# A nanobody against an H-type lectin domain-containing protein

Target, an H-type lectin domain-containing protein from a Pseudomonadota bacterium: MTRVRASATTTALAASLVVKADRGTLYGLTGYNNRSSSQFIQIHDASSLPADAAVPTIVFQVPATSPFSLDYNEGREFQVGIVVSNSSTAATKTIGSADCWFDVQYI

Starting nanobody (both chains numbered sequentially): EVKLVESGGGLVQPGGSLRLSCAASGSGSFLVFAGWYRQTPGKQRDLVADIDEDGGTTYGDSVKGRFTISRDNTKNTVYLQMNSLKPEDTAVYYCYGIPRDLTLYWGQGTQVTVSS

In silico complex, binder last:
């Protein structure tokens, strides 16, 4: 790979992280769900945090008080931008509290 | 690419039952998470039910006790059994599914109409 990967990370518990406000490639996401209930981690193809009810591109469930990781060795492309969030529902964004840590590797 | 096709919608009297199906096909189409939303005109989609690959389920408050989500992995199909239907259940019902690559897919929707 000829391009240098960047990192975006939370510095406090958060509900979301705007990783890149422009098109890019996701390579990795690690984090922790600090909530006492399961949550969905969503990745949106967007340049800023979308409103609730927005439909994410990528979704996975994380149990309560659990770490999570996601790795795309070949990269996953996003056309508008890369935003991660937690959500109480899978297929739409539903109000996420500041319950998560995120650490994202991207280009 | 994964494709989701809903079927089983239609017209039914109050108190009646319908079973919706959502068949997944395509490369990598096994769903690790799937469910149903519904939408009436002018409103956003509301969660009806979802199911994980181990059979764990979640239901919207307005359908608890009346609707049952299930799956048949040999047919790669998710079902919504709707009992004790009410006029307020009238909506377009959309299947969604998340395969192992975690990409979210939606079906095109199937109309359910409950009228007296």
């Amino acid at each position: 790979m000829t391009r240098v990967r960047a990192s975006a990370t939370t510095t406090a518990l958060a509900a979301s992280l705007v990783v890149k406000a422009d098109r890019g490639t996701l390579y990795g996401l690690t984090g922790y769900n600090n909530r006492s209930s399961s949550q969905f981690i969503q990745i949106h193809d967007a340049s800023s945090l979308p409103a609730d009810a927005a439909v994410p591109t990528i979704v996975f469930q994380v149990p309560a008080t659990s770490p999570f990781s996601l790795d795309y060795n070949e990269g996953r492309e996003f056309q508008v931008g890369i935003v991660v969030s937690n959500s109480s529902t899978a297929a739409t964004k539903t109000i996420g509290s500041a319950d998560c840590w995120f650490d994202v590797q991207y280009i | 690419e994964v494709k989701l096709v809903e079927s089983g919608g239609g017209l039914v009297q109050p108190g009646g039952s319908l079973r919706l199906s959502c068949a997944a096909s395509g490369s990598g189409s096994f769903l690790v998470f799937a469910g149903w939303y519904r939408q009436t005109p002018g409103k956003q989609r509301d969660l009806v039910a979802d199911i994980d690959e181990d059979g764990g389920t979640t239901y919207g408050d307005s359908v608890k006790g009346r609707f049952t989500i299930s799956r048949d992995n040999t047919k790669n199909t998710v079902y919504l059994q709707m009992n004790s239907l009410k006029p307020e259940d009238t909506a377009v019902y959309y299947c969604y599914g998340i395969p192992r690559d975690l990409t979210l897919y939606w079906g095109q929707g199937t109309q359910v109409t409950v009228s007296s």

All structures and binding changes here were predicted computationally, not measured.

## CDR3 and the target strand around Val59

The first mutant was Leu104→Glu, in the binder's CDR3. Leu104 packed against the target's Pro56, Val59 and Ala91 and made a backbone hydrogen bond with Thr57. Set against the starting design, the mutant was predicted to bind far more weakly. No reliable pose emerged, probably because a carboxylate is costly to bury among nonpolar side chains.

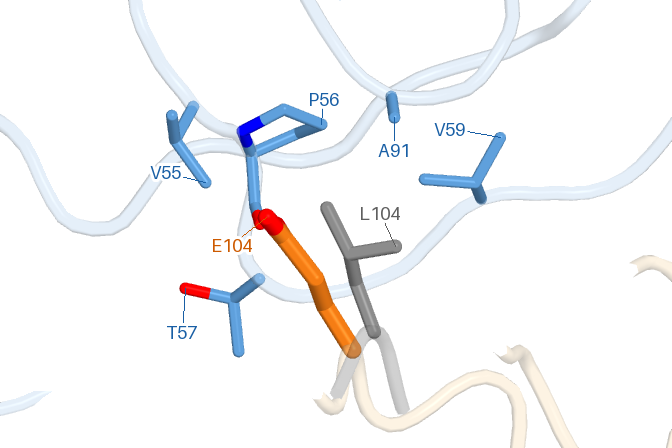
Leu104→Glu laid onto the earlier pose near target Pro56, Val59 and Ala91, with the old side chain gray, the new one orange and target residues blue. These views use one predicted model apiece and draw its polar contacts as dashes; a bond that most other predictions lack is treated as absent in the text.

Ile98→Glu replaced a CDR3 side chain that rested on the target's Val59. In this mutant, the predicted bond with the target was much weaker than in the starting design. The binder could not be placed with confidence. Valine offers a charge no partner, which may explain the loss.

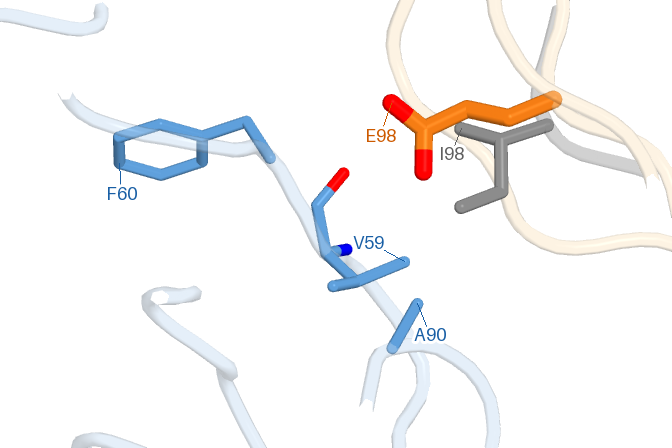
Ile98→Glu with target Val59, Phe60 and Ala90.

Ile98→Leu exchanged the same Val59 contact residue for its isomer. In predicted binding, it was a regression from the starting design. Leucine still packed on Val59, so the contacts do not explain the result, though isoleucine's branching close to the backbone may fit better.

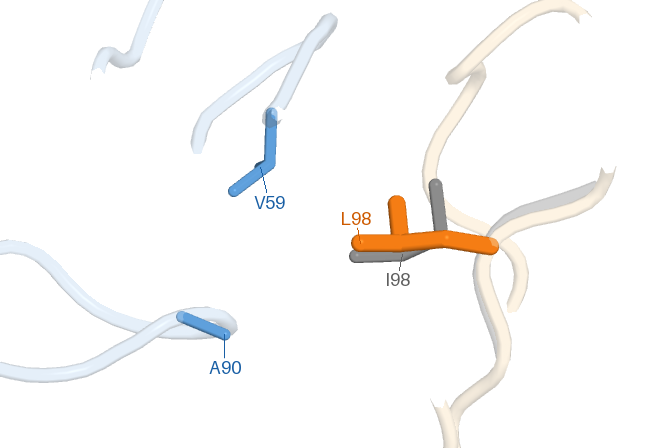
Ile98→Leu with target Val59 and Ala90.

Asp101→Ser changed a CDR3 residue whose backbone hydrogen-bonded to the target's Tyr72. Mutant and starting design were predicted to bind about equally well, and the change was not kept. Serine only grazed Tyr72 and Arg76, suggesting that neither the acid nor that hydrogen bond was essential.

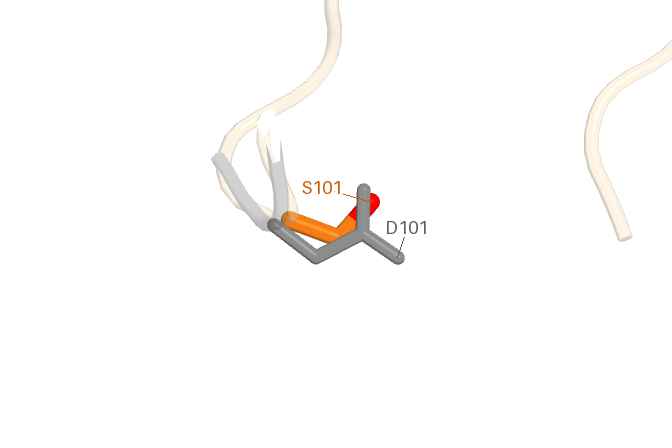
Close-up of Asp101→Ser, with no target residue near enough to draw.

Next came Leu102→Asn. The binder's Leu102 paired backbone to backbone with the target's Val59 and packed on Phe60. The mutant's computed binding was stronger than the starting design's, making it the best design so far. Asparagine kept the same contacts, leaving the gain unexplained. A polar side chain may simply suit a position that binds largely through its backbone.

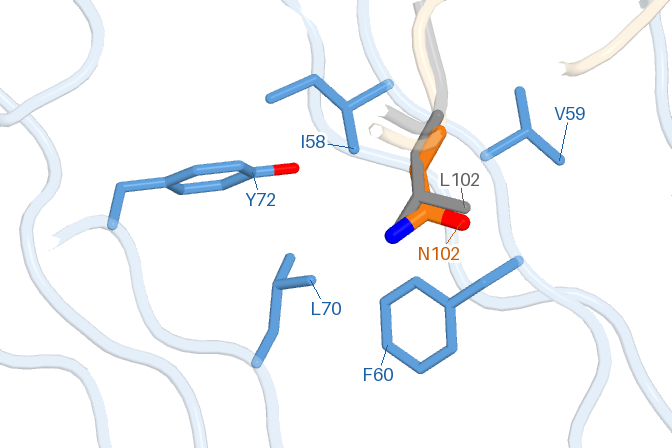
Leu102→Asn with target Ile58, Val59, Phe60, Leu70 and Tyr72.

## The Ala90–Thr92 loop, its surroundings and CDR1

Tyr96→Leu, made with Asn102 in place, removed a CDR3 ring that lay against the target's Ala90 and Ala91. Predicted binding fell below that of the best design so far. Leucine reached only Ala91, and the binder's framework residue Tyr37 lost its hydrogen bonding to the target's Thr92. The ring may hold this loop where Tyr37 can reach it.

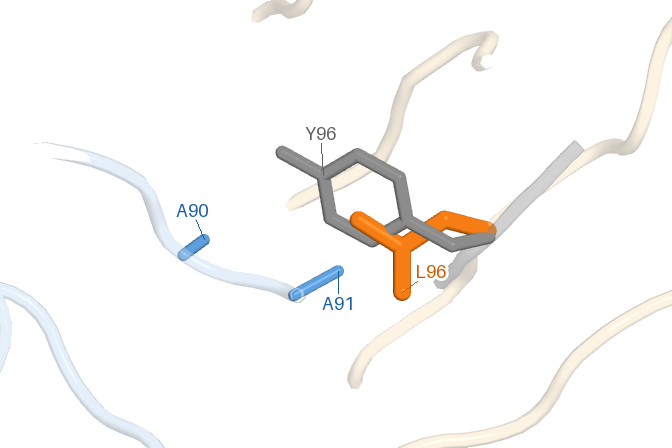
Tyr96→Leu with target Ala90 and Ala91.

Gly28→Asp altered a CDR1 residue that had no lasting contact with the target. The mutant was predicted to bind more tightly than the best design so far and replaced it, so later mutants carried both Asp28 and Asn102. Aspartate made no lasting contact either. Any effect was presumably indirect, perhaps through a less flexible CDR1 or the added negative charge.

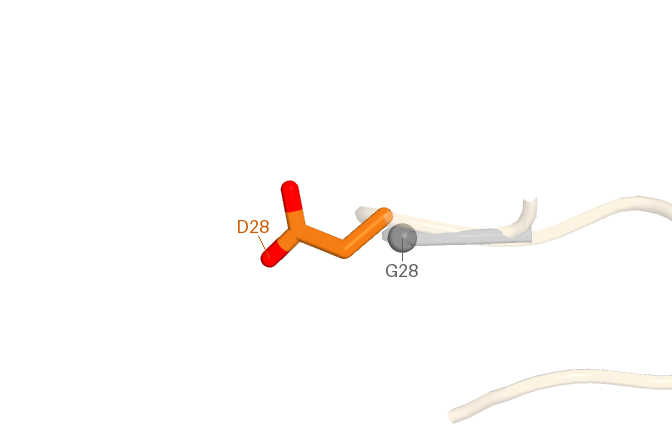
Close-up of Gly28→Asp, with no target residue near enough to draw.

Tyr96→Trp enlarged the ring that covered the target's Ala90 and Ala91. In this mutant, the modelled bond was weaker than in the best design so far. Tryptophan touched both alanines, but the binder's Tyr37 lost its hydrogen bond to the Thr92 backbone, and its Gln44 left the target's Ala53. The extra bulk probably shifted the neighbouring framework.

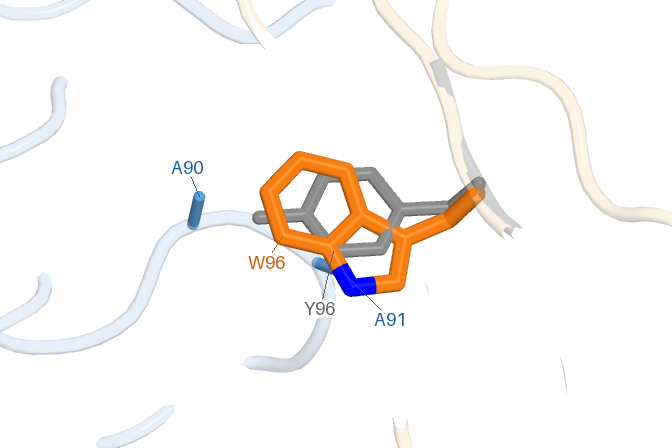
Tyr96→Trp with target Ala90 and Ala91.

Leu104→Glu was then tried with Asp28 and Asn102 present, again replacing the leucine that sat against the target's Pro56, Val59 and Ala91. It was a large predicted step back from the best design so far. As before, no dependable pose was found, so the changes elsewhere had apparently not made a charge here acceptable.

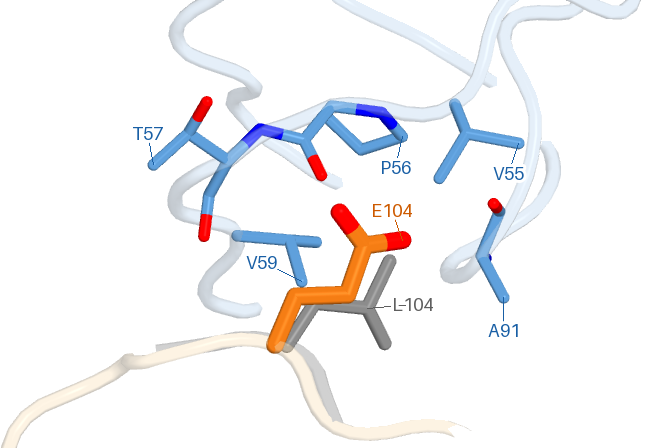
Leu104→Glu laid onto the earlier design's pose, with target Val55, Pro56, Thr57, Val59 and Ala91.

Phe33→Ser took away a CDR1 ring that packed on the target's Phe40 and Ala90. Compared with the best design so far, the mutant was expected to bind more weakly. Serine made no steady contact, and the binder's Tyr37 no longer hydrogen-bonded to Thr92. Phenylalanine likely both covers nonpolar surface and steadies the binder against the loop.

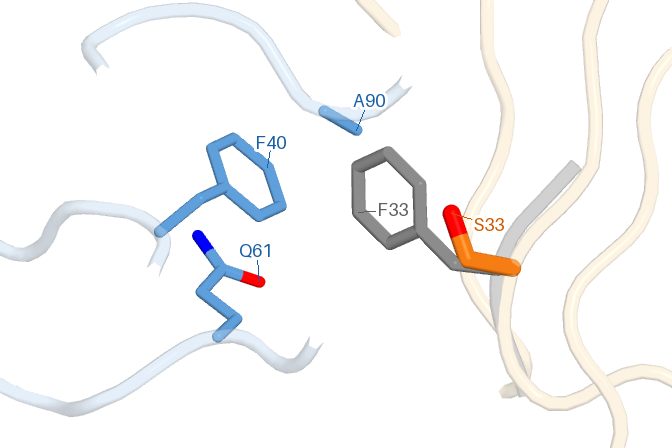
Phe33→Ser with target Phe40, Gln61 and Ala90.

## Arg76 and the nonpolar patch between Val59 and Ala91

Thr103→Lys changed the CDR3 residue that hydrogen-bonded to the target's Arg76. The predicted bond was far weaker in this mutant than in the best design so far. Lysine merely brushed Thr57, Ile58 and Arg76, and the binder's Asp101 lost its backbone hydrogen bond to Tyr72. Threonine can accept a hydrogen bond from arginine, whereas a long, positively charged side chain is probably repelled by it.

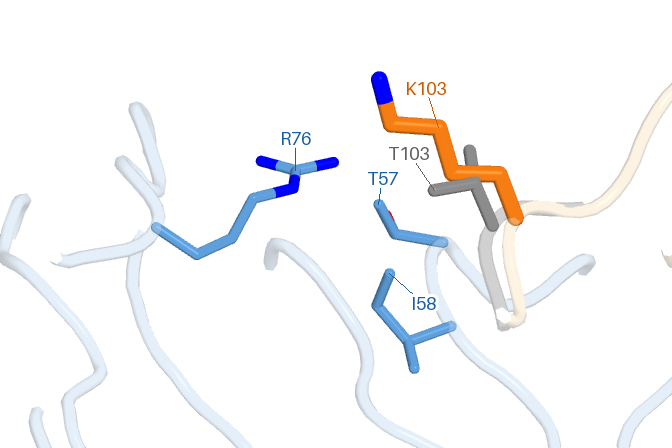
Thr103→Lys with target Thr57, Ile58 and Arg76.

Leu104→Tyr put a phenol ring where leucine had met the target's Pro56, Val59 and Ala91. Computed binding regressed sharply from the best design so far. There was no trustworthy pose to inspect, but tyrosine may be too large for the site, with a hydroxyl that is awkward to bury.

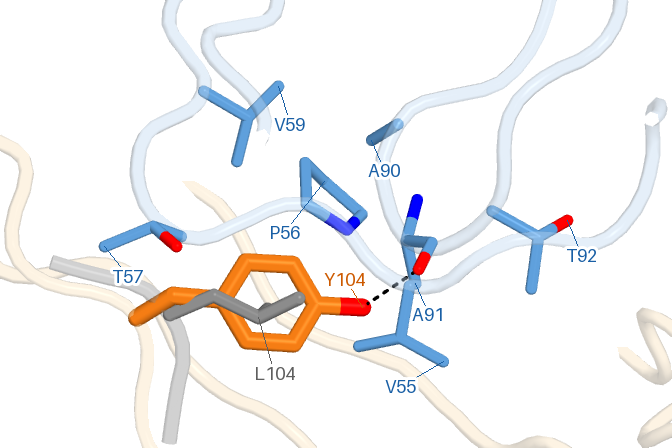
Leu104→Tyr with target Val55, Pro56, Thr57, Val59 and Ala90 to Thr92.

Ile98→Ala cut the side chain resting on the target's Val59 down to a methyl group. The mutant was predicted to bind less tightly than the best design so far. Alanine hardly reached Val59. The binder's Phe33 picked up that contact but left Phe40, and its Tyr96 came off Ala90. Isoleucine seems to fill a space that keeps these rings in position.

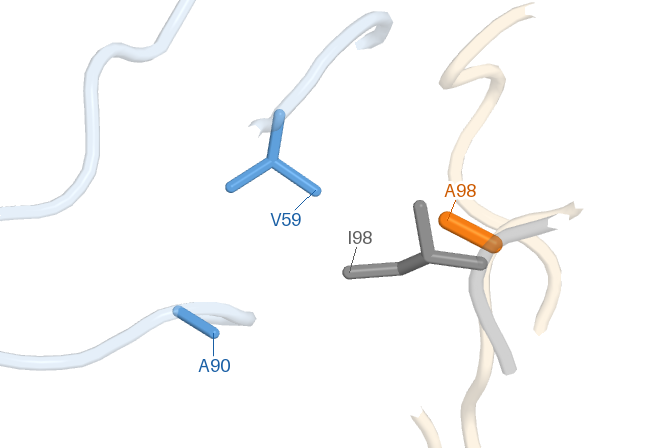
Ile98→Ala with target Val59 and Ala90.

Leu104→Pro altered both the side chain that packed on the target's Pro56, Val59 and Ala91 and the backbone that bonded to Thr57. Modelled binding was weaker than in the best design so far. Proline, which has no amide hydrogen, packed on Thr57 and Val59 without the backbone bond. The binder's Tyr96 gained a hydrogen bond to the Ala90 backbone, but its Tyr37 lost both packing and hydrogen bonding with Thr92. Being compact and nonpolar may be why proline cost less than glutamate or tyrosine.

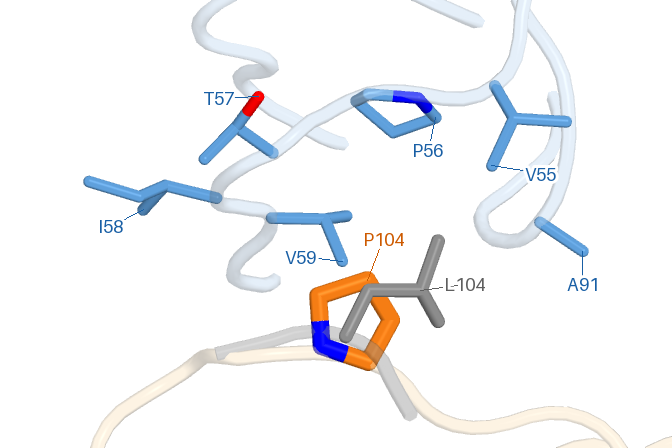
Leu104→Pro with target Val55 to Val59 and Ala91.

Leu104→Phe offered the target's Pro56, Val59 and Ala91 a hydrocarbon ring in place of leucine. The prediction was a steep decline from the best design so far. Phenylalanine kept leucine's contacts and also reached Val55, while the binder's Tyr37 lost its hydrogen bond to the Thr92 backbone. These small differences hardly account for so large a drop. Together with the tyrosine result, it suggests a site too tight for an aromatic ring.

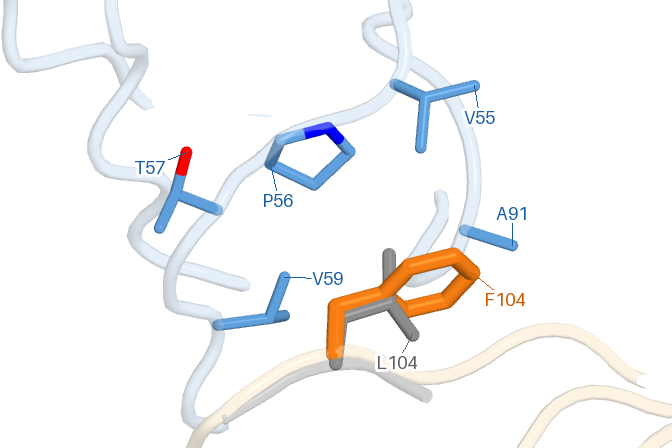
Leu104→Phe with target Val55, Pro56, Thr57, Val59 and Ala91.

## CDR3 side chains facing Ala90, Ala91 and Val59

Tyr96→Gln swapped the ring on the target's Ala90 and Ala91 for a flexible amide. Against the best design so far, the mutant was predicted to bind more weakly. Glutamine touched only Ala91, and although the binder's Leu47 gained contact with the target's Thr89, Tyr37 lost its hydrogen bonding to Thr92. Every replacement at position 96 had disturbed Tyr37, which suggests that tyrosine's particular size and shape support its neighbour.

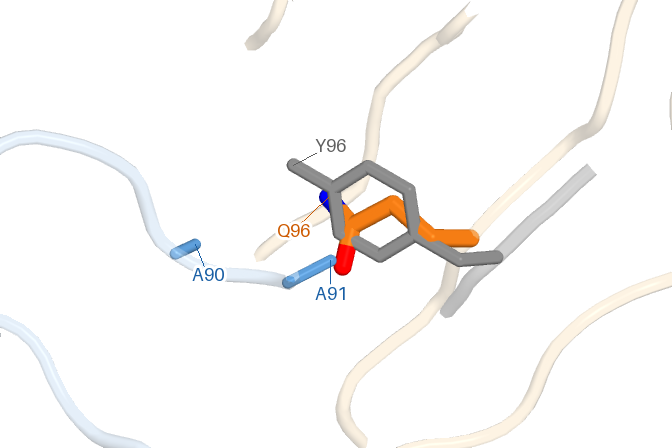
Tyr96→Gln with target Ala90 and Ala91.

Leu104→Arg brought a positive charge to the position where leucine packed on the target's Pro56, Val59 and Ala91. In this mutant, the computed bond was much weaker than in the best design so far. No convincing pose was obtained. As with glutamate, the likely problem was a charge in a snug nonpolar site, here compounded by length.

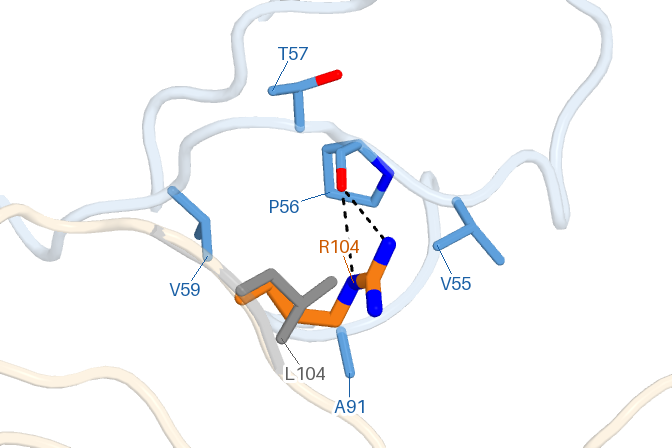
Leu104→Arg with target Val55, Pro56, Thr57, Val59 and Ala91.

Ile98→Ser placed a small polar residue where isoleucine met the target's Val59. It was a predicted regression from the best design so far. Serine scarcely touched Val59, and the binder's Phe33 again moved from Phe40 to Val59. The binder also lost Tyr37's hydrogen bond to the Ala91 backbone and Gln44's contact with Ala53. As with alanine, an unfilled space probably let the neighbours rearrange.

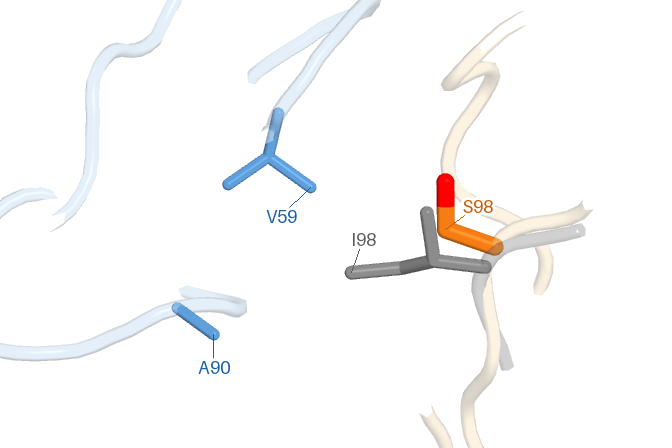
Ile98→Ser with target Val59 and Ala90.

## The resulting interface

The best design overall was Gly28→Asp + Leu102→Asn. It was predicted to bind far better than the starting nanobody, with moderate confidence in the modelled interface. In that model, Asn102 kept its backbone pairing with the target's Val59, although packing on Phe60 was no longer evident.

Final sequence: EVKLVESGGGLVQPGGSLRLSCAASGSDSFLVFAGWYRQTPGKQRDLVADIDEDGGTTYGDSVKGRFTISRDNTKNTVYLQMNSLKPEDTAVYYCYGIPRDNTLYWGQGTQVTVSS

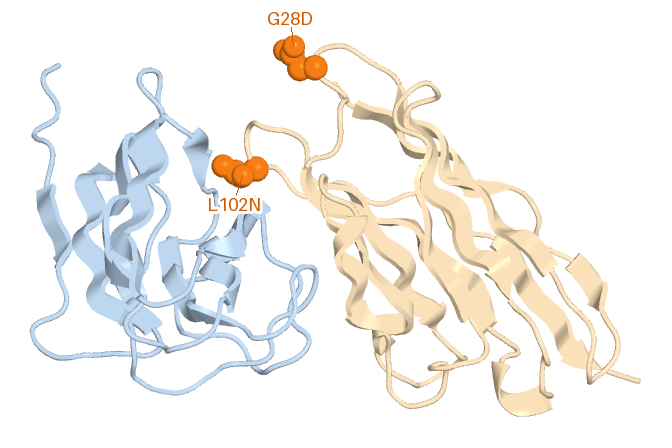
The whole final complex, with the target pale blue, the binder pale orange and the changed side chains, Asp28 and Asn102, as orange spheres.

## What this target wants from a binder

The predictions favored a CDR3 that pairs its backbone with the target's Thr57 and Val59, through binder positions 104 and 102, and fits nonpolar side chains closely to the adjacent surface. They favored leucine at 104 against Pro56, Val59 and Ala91, and isoleucine at 98 against Val59. At the target's Ala90–Thr92 loop they favored the binder's Tyr96 and Phe33, the latter also covering Phe40. Both rings appeared to support Tyr37's hydrogen bonding to Thr92. The binder's Tyr37, Gln44 and Trp106 all contacted the target but were never varied.

Among polar positions, the predictions favored threonine over lysine at 103, facing the target's Arg76, and accepted aspartate or serine at 101. They also preferred asparagine at 102 and aspartate at 28, though neither gain came from an identifiable new contact.

The changes most strongly disfavored were a charge or an aromatic ring at 104, glutamate at 98 and lysine at 103. Smaller but clear predicted losses came from proline at 104, from leucine or a small side chain at 98, from removing the Phe33 ring, and from every replacement tried for Tyr96.